Side-chain swaps in a minibinder against a sigma-70 factor

The target was the DNA-directed RNA polymerase sigma-70 factor from Bacteroidota.

Target sequence: MGDSEVIKMYLKYQSEQCFSLLYNRYVKKVYAKCISILKEESLARDATQEIFLKIFLNLIRFEEKARFSTWVYAITYNYCIDFLRRSKKAVELFSDDFDKITDIEDEVSDEVLLNMEIGQLKSVLDSLALGDRLMLLMKYQDDLSIKEISLIVSKSESAVKMQLKRAKAKAQKNRMILEENEKKSK

Starting binder sequence: MTLDELIEELLRLYRRAAAGRLSIDDFRRRARRVLRRAEDAVARNKAAAVVFHILQVLELQERGGDGDGDDAEFRREYRRRRARLEAVLRLARQ

In silico complex, binder last:
């Protein structure tokens, strides 16, 4: 039974069993995102609990304009980023002050990310500053729109587009550096 | 029924079920009837979230009669589920 069917059943019957299905389906995925962002297990567990409270208390407000997974992950990112801002661990996660893009001369296509092997992609993403990593994850793993990302990070759509362009360029540059280092260590 | 009235009735049902005076299946049936009396869809949705968290506690408590398993692990999970129930009650009333 897909998410759309579960939510339709919830809207019709208001059954708590629909919450159980959605919770079991998403709890590990939400936790994985929280641990990736917050880095500490106790913080990730607490965040996961709080996120699901917000999801369930607001489930009636979900509009099927987007996939339910996209909505869940938007809530997850919003919570974790707000947490980091309040804790002052991320002073300038998403800067408006753009350096000129002076790295590689050509724009990096989305296909570069799609063609990386899983281990290579993980290493490249881990090498990025948190803000750049989150931009790529929000856009390319979790299918958030530019508008949704702009709301989550509290920046203009133009700023989000520019940071995505920069993050892709940095990912490509770091991939080439990691490949060079692998050759030297062999 | 207002959200506060729904929650009070659900907590009465919860206390009976937690004391063993109401089965979990009977709790589900009665909770569904309570939810249908909600004044609007927002109140019903918030009360349904409360029901879900009550059931998380009750289902664990029922399984806690699984003999001499890891009591420390059971007590930790019980405290976590109780804390989530208390949190949803607080957040629902905001």
């Amino acid at each position: 039974m897909g998410d759309s069917e579960v939510i339709k059943m919830y809207l019709k019957y208001q059954s708590e069993q629909c919450f159980s299905l959605l919770y079991n389906r998403y709890v590990k995925k939400v936790y994985a995102k929280c641990i990736s962002i917050l880095k500490e297990e106790s913080l990730a567990r607490d965040a996961t609990q709080e996120i699901f409270l917000k999801i369930f208390l607001n489930l009636i407000r979900f509009e099927e304009k987007a996939r339910f997974s996209t909505w869940v992950y938007a809530i997850t990112y919003n919570y974790c980023i707000d947490f980091l801002r309040r804790s002052k661990k991320a002073v300038e996660l998403f800067s408006d002050d753009f350096d000129k893009i002076t790295d590689i001369e050509d724009e990096v296509s989305d296909e570069v990310l799609l063609n990386m092997e899983i281990g290579q992609l993980k290493s490249v993403l881990d090498s990025l500053a948190l803000g750049d990593r989150l931009m790529l994850l929000m856009k390319y793993q979790d299918d958030l729109s530019i508008k949704e990302i702009s709301l989550i990070v509290s920046k203009s759509e133009s700023a989000v587009k520019m940071q995505l362009k920069r993050a892709k360029a940095k990912a490509q540059k770091n991939r080439m550096i990691l490949e060079e280092n692998e050759k030297k260590s062999k | 029924m207002t959200l506060d009235e729904l929650i009070e009735e659900l907590l009465r049902l919860y206390r009976r079920a937690a004391a063993g005076r109401l089965s979990i299946d009977d709790f589900r049936r009665r909770a569904r009837r309570v939810l249908r009396r909600a004044e609007d869809a927002v109140a019903r949705n918030k009360a349904a979230a409360v029901v879900f968290h009550i059931l998380q506690v009750l289902e664990l408590q029922e399984r806690g009669g699984d003999g001499d398993g890891d009591d420390a692990e059971f007590r930790r999970e019980y405290r976590r589920r109780r804390a989530r129930l208390e949190a949803v009650l607080r957040l629902a009333r905001q």

All structures were computer models, and all effects on binding were predicted from them, not measured.

Round 1 gave the binder glutamine in place of Asn45 and valine in place of Ala49, both on helix 3. Asn45 had hydrogen-bonded to the target's Tyr10 and to the backbone of its Phe56, Leu57 and Ile60, while Ala49 lay against Phe56. With these swaps, the binder was predicted to bind more loosely. Gln45 kept the bond to Tyr10 but lost those to the backbone, suggesting that its extra methylene carried the amide out of position.

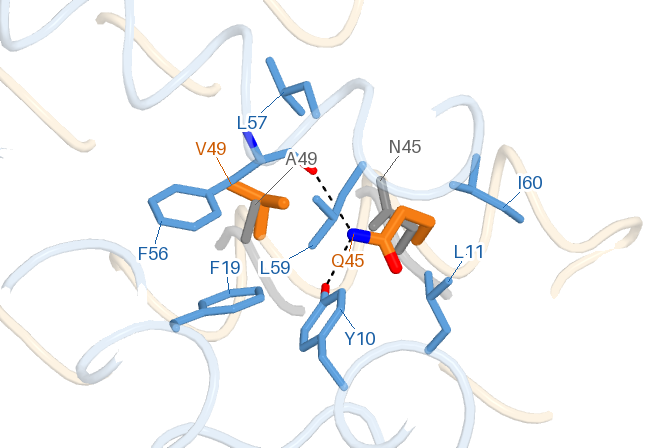
Gln45 and Val49 near target Tyr10, Phe56 and Ile60, with old side chains gray, new ones orange and target residues blue. Each close-up shows one of several predicted models, with close polar atoms joined by dashes; the text follows the consensus of the predictions, so the two can differ.

Round 2 returned to the starting design with valine in place of Ala48, leucine in place of Phe52 and phenylalanine in place of His53. On the target, Ala48 had touched Phe19, Phe52 had covered Phe19, Ser20, Tyr23 and Phe56, and His53 had met Leu53. The design ended up a weaker predicted binder. It shifted on the target, with Val48 and Leu52 now against Tyr10, and leaving the aromatic patch around Phe19 may have been the cost.

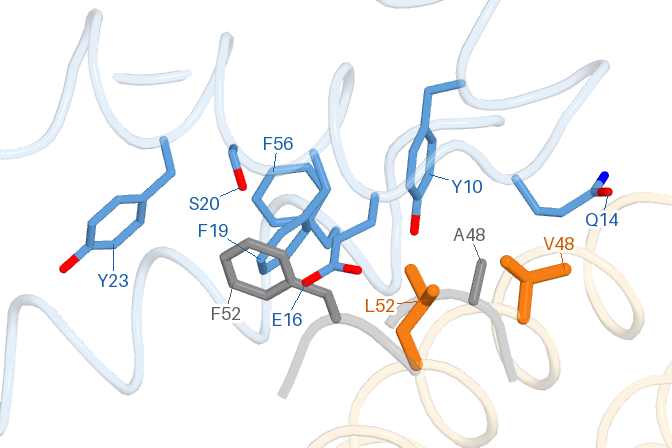
Leu52 and Val48 with target Tyr10, Phe19, Tyr23 and Phe56.

Round 3 tried phenylalanine in place of Ala41, glutamate in place of Arg44 and valine in place of Ala92. Ala41 had rested on target Ile60 and Arg44 on Gln14, while Ala92 only grazed Leu57. In the model, this made a far looser binder than the running best. No reliable placement emerged, so crowding by the new ring near Ile60 was only a guess.

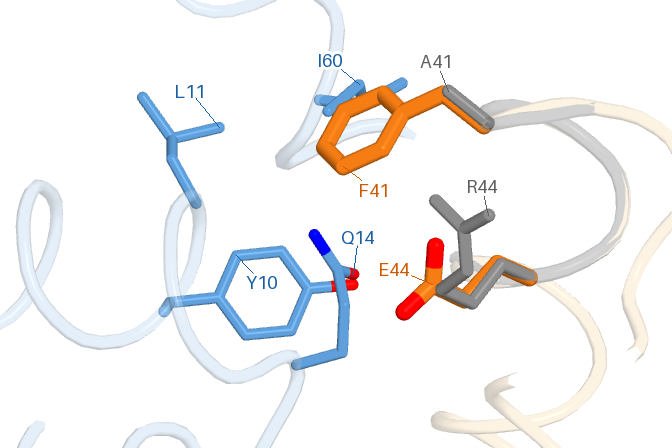
Phe41 and Glu44, overlaid on the earlier pose, beside target Gln14 and Ile60.

Round 4 put glutamate in place of Lys46, leucine in place of Ala49 and methionine in place of Arg80. Lys46 had leaned on target Leu57 and Ala49 on Phe56; Arg80 had no regular partner. Introducing these swaps was predicted to lower binding sharply. The complex was too uncertain to read, though leucine may have been too bulky beside Phe56.

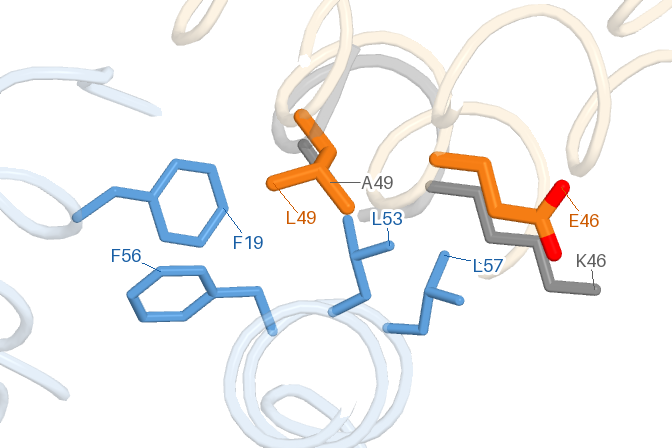
Leu49 and Glu46 with target Phe19, Phe56 and Leu57.

Round 5 combined alanine in place of Arg44, glutamine in place of Asn45 and methionine in place of His53. The old residues had engaged, respectively, the target's Gln14, its Tyr10 and backbone around Phe56, and its Leu53. Computed affinity worsened greatly. With no dependable pose, the loss could not be divided among the swaps.

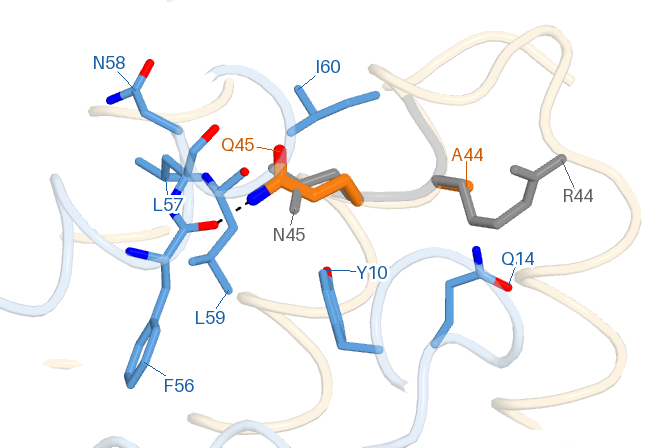
Gln45 and Ala44 with target Tyr10, Gln14, Phe56 and Ile60.

Round 6 paired glutamate in place of Arg28, on helix 2, with glutamine in place of Asn45. Arg28 had formed a salt bridge with target Glu16, and Asn45 had held the target backbone. With this pair, the binder was expected to grip far worse, and it found no settled position. Charge repulsion at Glu16 plausibly compounded a poor fit of glutamine.

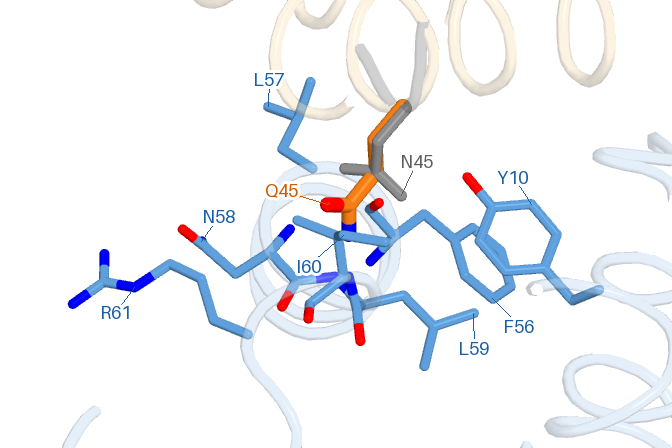
Gln45, overlaid on the earlier pose, near target Tyr10 and Phe56 through Arg61.

Round 7 placed serine in place of Ala48 and valine in place of Ala49, where the alanines had touched target Phe19 and Phe56, respectively. This binder was predicted to bind more tightly, and it became the running best. Ser48 hydrogen-bonded to target Tyr10 and touched Gln14, while Val49 reached both Phe56 and Leu57. A small hydroxyl seemed to suit the polar edge of the site, and a little more hydrocarbon the greasy part. Val49 had also been in round 1, which pointed to Gln45 as the trouble there, Ser48 as the help here, or both.

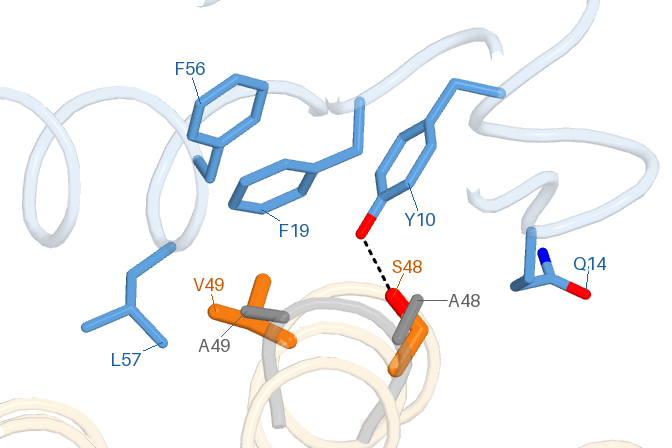
Val49 and Ser48 with target Tyr10, Gln14, Phe56 and Leu57.

Round 8 kept Ser48 and Val49 and added arginine in place of Leu60 and arginine in place of Ala87. The binder's Leu60 had made no lasting contact, and Ala87, on helix 4, just brushed target Leu53. The design ended up a stronger predicted binder, and both swaps were carried forward. Arg87 lay along target Glu50 and Leu53 and formed a salt bridge with Glu50, using both its aliphatic stem and its charged tip. Arg60 found no steady partner, so Arg87 was the likelier contributor, although neither was tested alone.

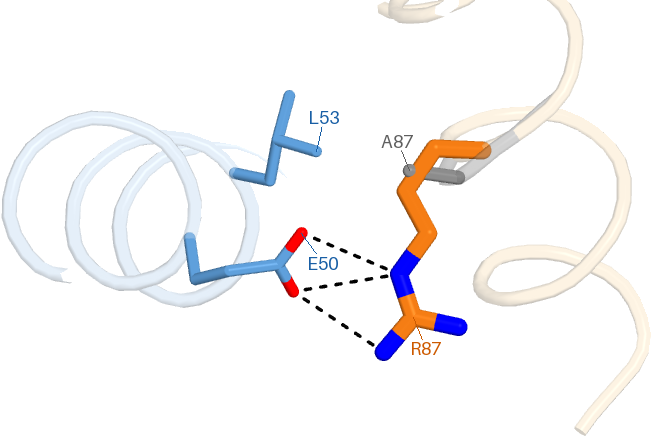
Arginine in place of Ala87 beside target Glu50 and Leu53.

Round 9 tried valine in place of Lys46 and leucine in place of Phe52. In the running best, Lys46 touched target Leu57, and Phe52 lay against Glu16 and Phe19. By prediction, the pair made a much looser binder. There was no trustworthy pose, but both replacements were shorter and may have fallen short of their partners.

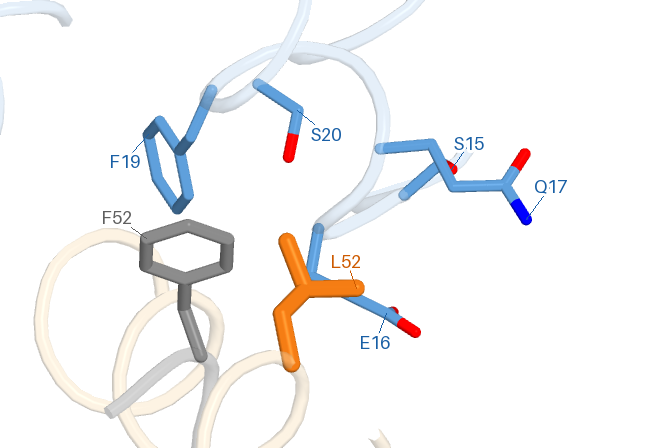
Leu52, overlaid on the earlier pose, near target Glu16, Phe19 and Ser20.

Round 10 brought valine in place of Arg44, tyrosine in place of Arg60 and alanine in place of Arg87. Arg44 had touched target Gln14, Arg60 nothing consistently, and Arg87 both Glu50 and Leu53. Introducing the swaps lowered modelled binding steeply. Val44 still met Gln14 and Tyr60 stayed unengaged, but Ala87 scarcely reached the target. Losing Arg87 was a reasonable explanation, even though the binder's Arg90 picked up a salt bridge to Glu50.

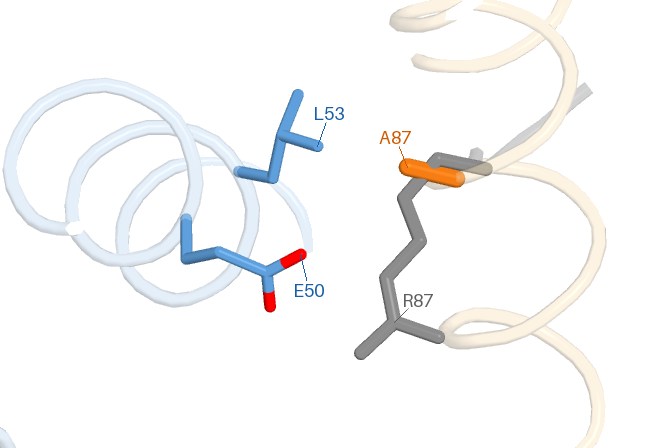
Alanine in place of Arg87 beside target Glu50 and Leu53.

Round 11 put lysine in place of each of Arg28, Arg32 and Arg44. The first two had formed salt bridges with target Glu16, and the third had rested on Gln14. Predicted affinity worsened by a wide margin. Lys28 and Lys44 only skimmed their partners, and Lys32 lost regular contact. Since charge was conserved, arginine's longer reach and broad guanidinium group probably mattered at one or more of these sites.

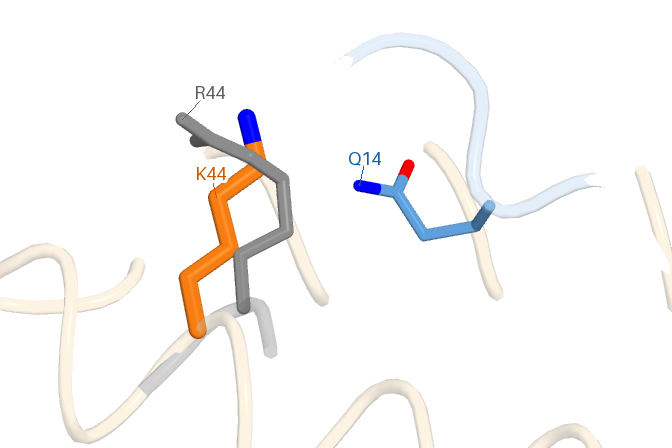
Lysine in place of Arg44 beside target Gln14.

Round 12 tested proline in place of Asn45 and alanine in place of Ser48. Both old residues had hydrogen-bonded to target Tyr10, and Asn45 also to the backbone of Phe56 and Leu57. With these swaps, the binder was computed to grip far worse. It could not be placed reliably. Neither new side chain could make a hydrogen bond, and proline may also have distorted helix 3.

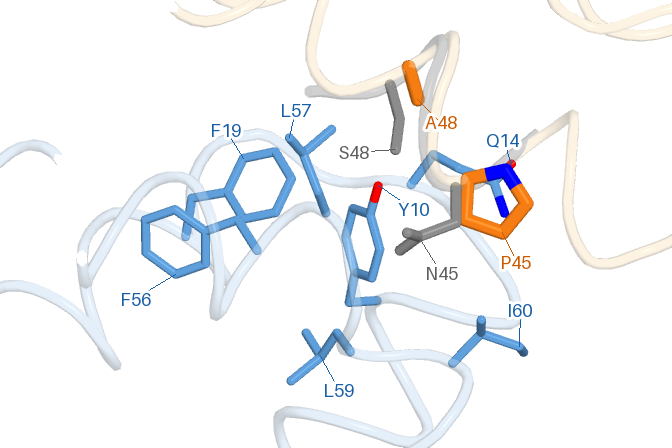
Pro45 and Ala48 with target Tyr10, Phe56 and Leu57.

Round 13 used serine in place of Thr2, glutamate in place of Phe52 and methionine in place of His53. Thr2, in a loop, had no stable contact; Phe52 had touched target Glu16 and Phe19, and His53 had touched Leu53. This design was predicted to bind more tightly and became the running best, with all three swaps kept. Met53 spanned target Phe19 and Leu53, a plausible gain for a flexible nonpolar chain, while Ser2 stayed uninvolved. Glu52 retained the phenylalanine's partners, but the contacts did not explain why an acid was tolerated beside Glu16. Elsewhere, the binder's Leu35 met target Gln14, and its Asn45 gave up bonds to Tyr10 and Leu57 while gaining contact with Leu11.

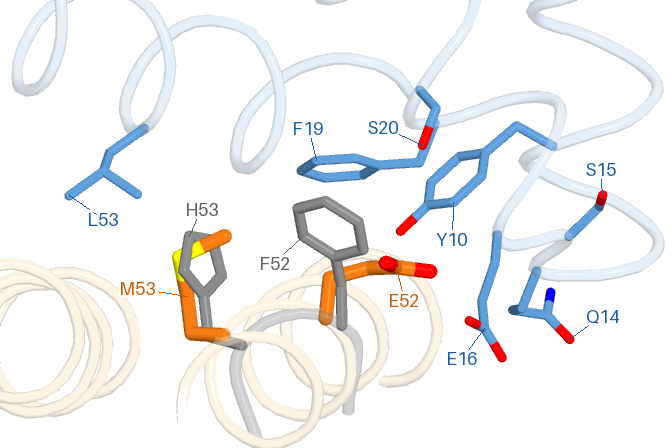
Glu52 and Met53 with target Glu16, Phe19 and Leu53.

Round 14 introduced aspartate in place of Asn45, aspartate in place of Glu52 and valine in place of Met53. Asn45 had bonded to the target backbone at Phe56, Leu59 and Ile60, and the other two had shared target Phe19. The design ended up a far weaker predicted binder, without a convincing pose. Aspartate lacks the amide that donates hydrogen bonds to backbone carbonyls, a likely problem at 45, though shortening residues 52 and 53 could also have hurt.

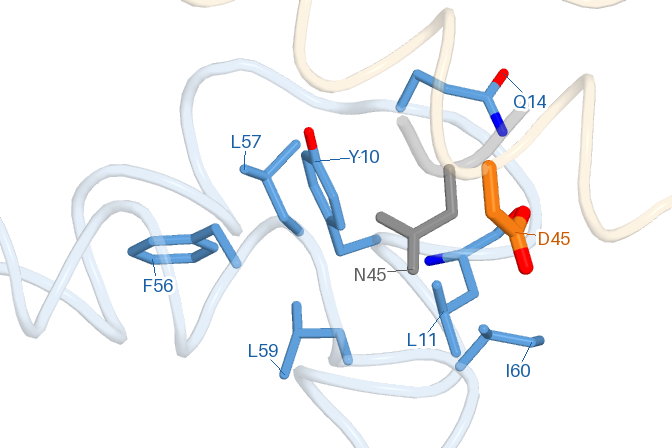
Asp45, overlaid on the earlier pose, near target Leu11, Phe56, Leu59 and Ile60.

Round 15 tried isoleucine in place of Arg44, alanine in place of Ser48 and alanine in place of Arg87. Their target partners had included Gln14, Tyr10 and Glu50, respectively. Relative to the running best, the modelled binder was much looser. Its position was uncertain, but giving up a hydrogen bond and a salt bridge together probably contributed.

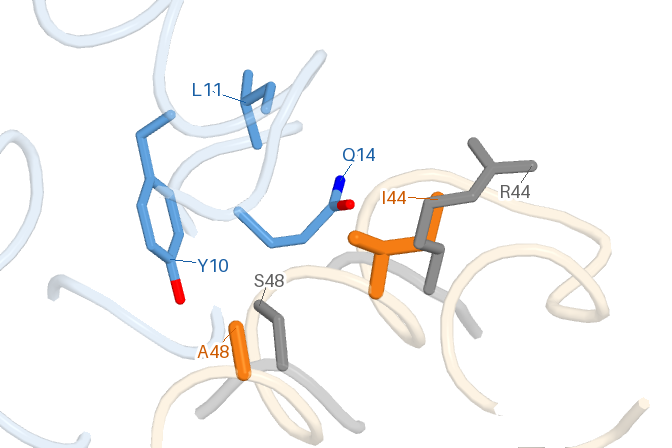
Ala48 and Ile44, overlaid on the earlier pose, near target Tyr10, Leu11 and Gln14.

Round 16 put phenylalanine in place of Val49, valine in place of Glu52 and lysine in place of Leu55. Val49 had sat against target Phe56 and Leu57, Glu52 against Glu16 and Phe19, and Leu55 against Glu16. Introducing these was expected to lower binding greatly. No clear arrangement emerged, even though the charge changes looked suited to Glu16. As with leucine in round 4, a large residue at 49 may not have fitted.

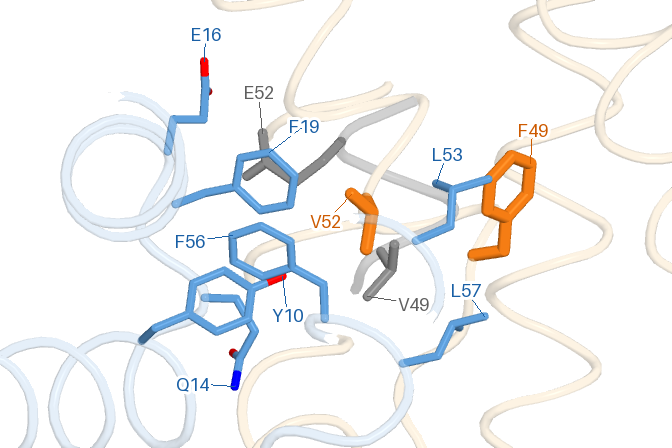
Phe49 and Val52, overlaid on the earlier pose, near target Glu16, Phe19, Phe56 and Leu57.

Round 17 combined phenylalanine in place of Leu35, isoleucine in place of Arg84 and methionine in place of Leu91. On the target, Leu35 had touched Gln14, Arg84 had touched Gln49, and Leu91 had covered Leu53 and Leu57. Computed affinity worsened severely. The model gave no secure pose, and the cause remained unclear.

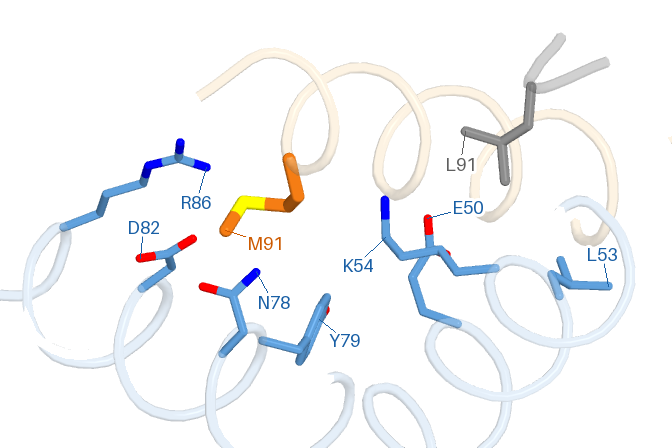
Met91, overlaid on the earlier pose, near target Glu50, Leu53 and Lys54.

The best design overall came from round 13 and was predicted to bind far better than the start. It carried Ser2, Ser48, Val49, Glu52, Met53, Arg60 and Arg87.

Final binder sequence: MSLDELIEELLRLYRRAAAGRLSIDDFRRRARRVLRRAEDAVARNKASVVVEMILQVLERQERGGDGDGDDAEFRREYRRRRARLERVLRLARQ

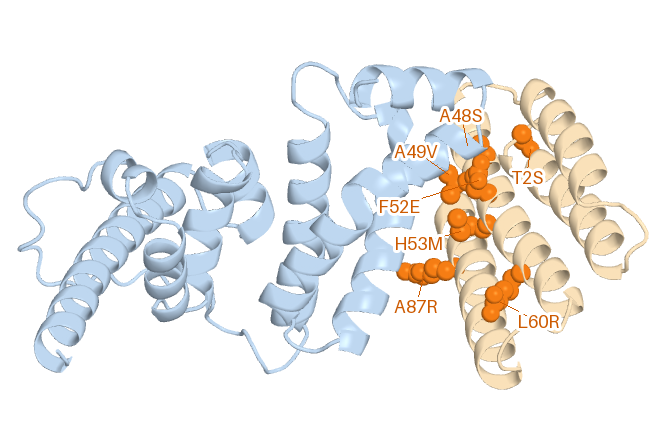
The final complex, with the target pale blue, the binder pale orange and side chains that differ from the start as orange spheres.

Because swaps always came in groups, the preferences at single positions remained inferences. The predictions favored a binder whose helices 3 and 4 covered the target's hydrophobic Phe19, Leu53, Phe56 and Leu57, using a compact valine at 49, a flexible methionine at 53, and Val88 and Leu91 alongside. They also favored short polar side chains: asparagine at binder position 45 to hold the target backbone, and serine at 48 to reach target Tyr10. Around the rim they favored arginines, at binder positions 28 and 87 for the target's Glu16 and Glu50, and at 32 and 44 near its Tyr13 and Gln14. Binder position 52 accepted phenylalanine or glutamate, while every design with something shorter there fared worse.

The changes to avoid, on these predictions, were replacing the binder's Asn45 or Arg44, shortening its Lys46, going larger than valine at 49, and trading its rim arginines for lysines, acids or smaller nonpolar residues.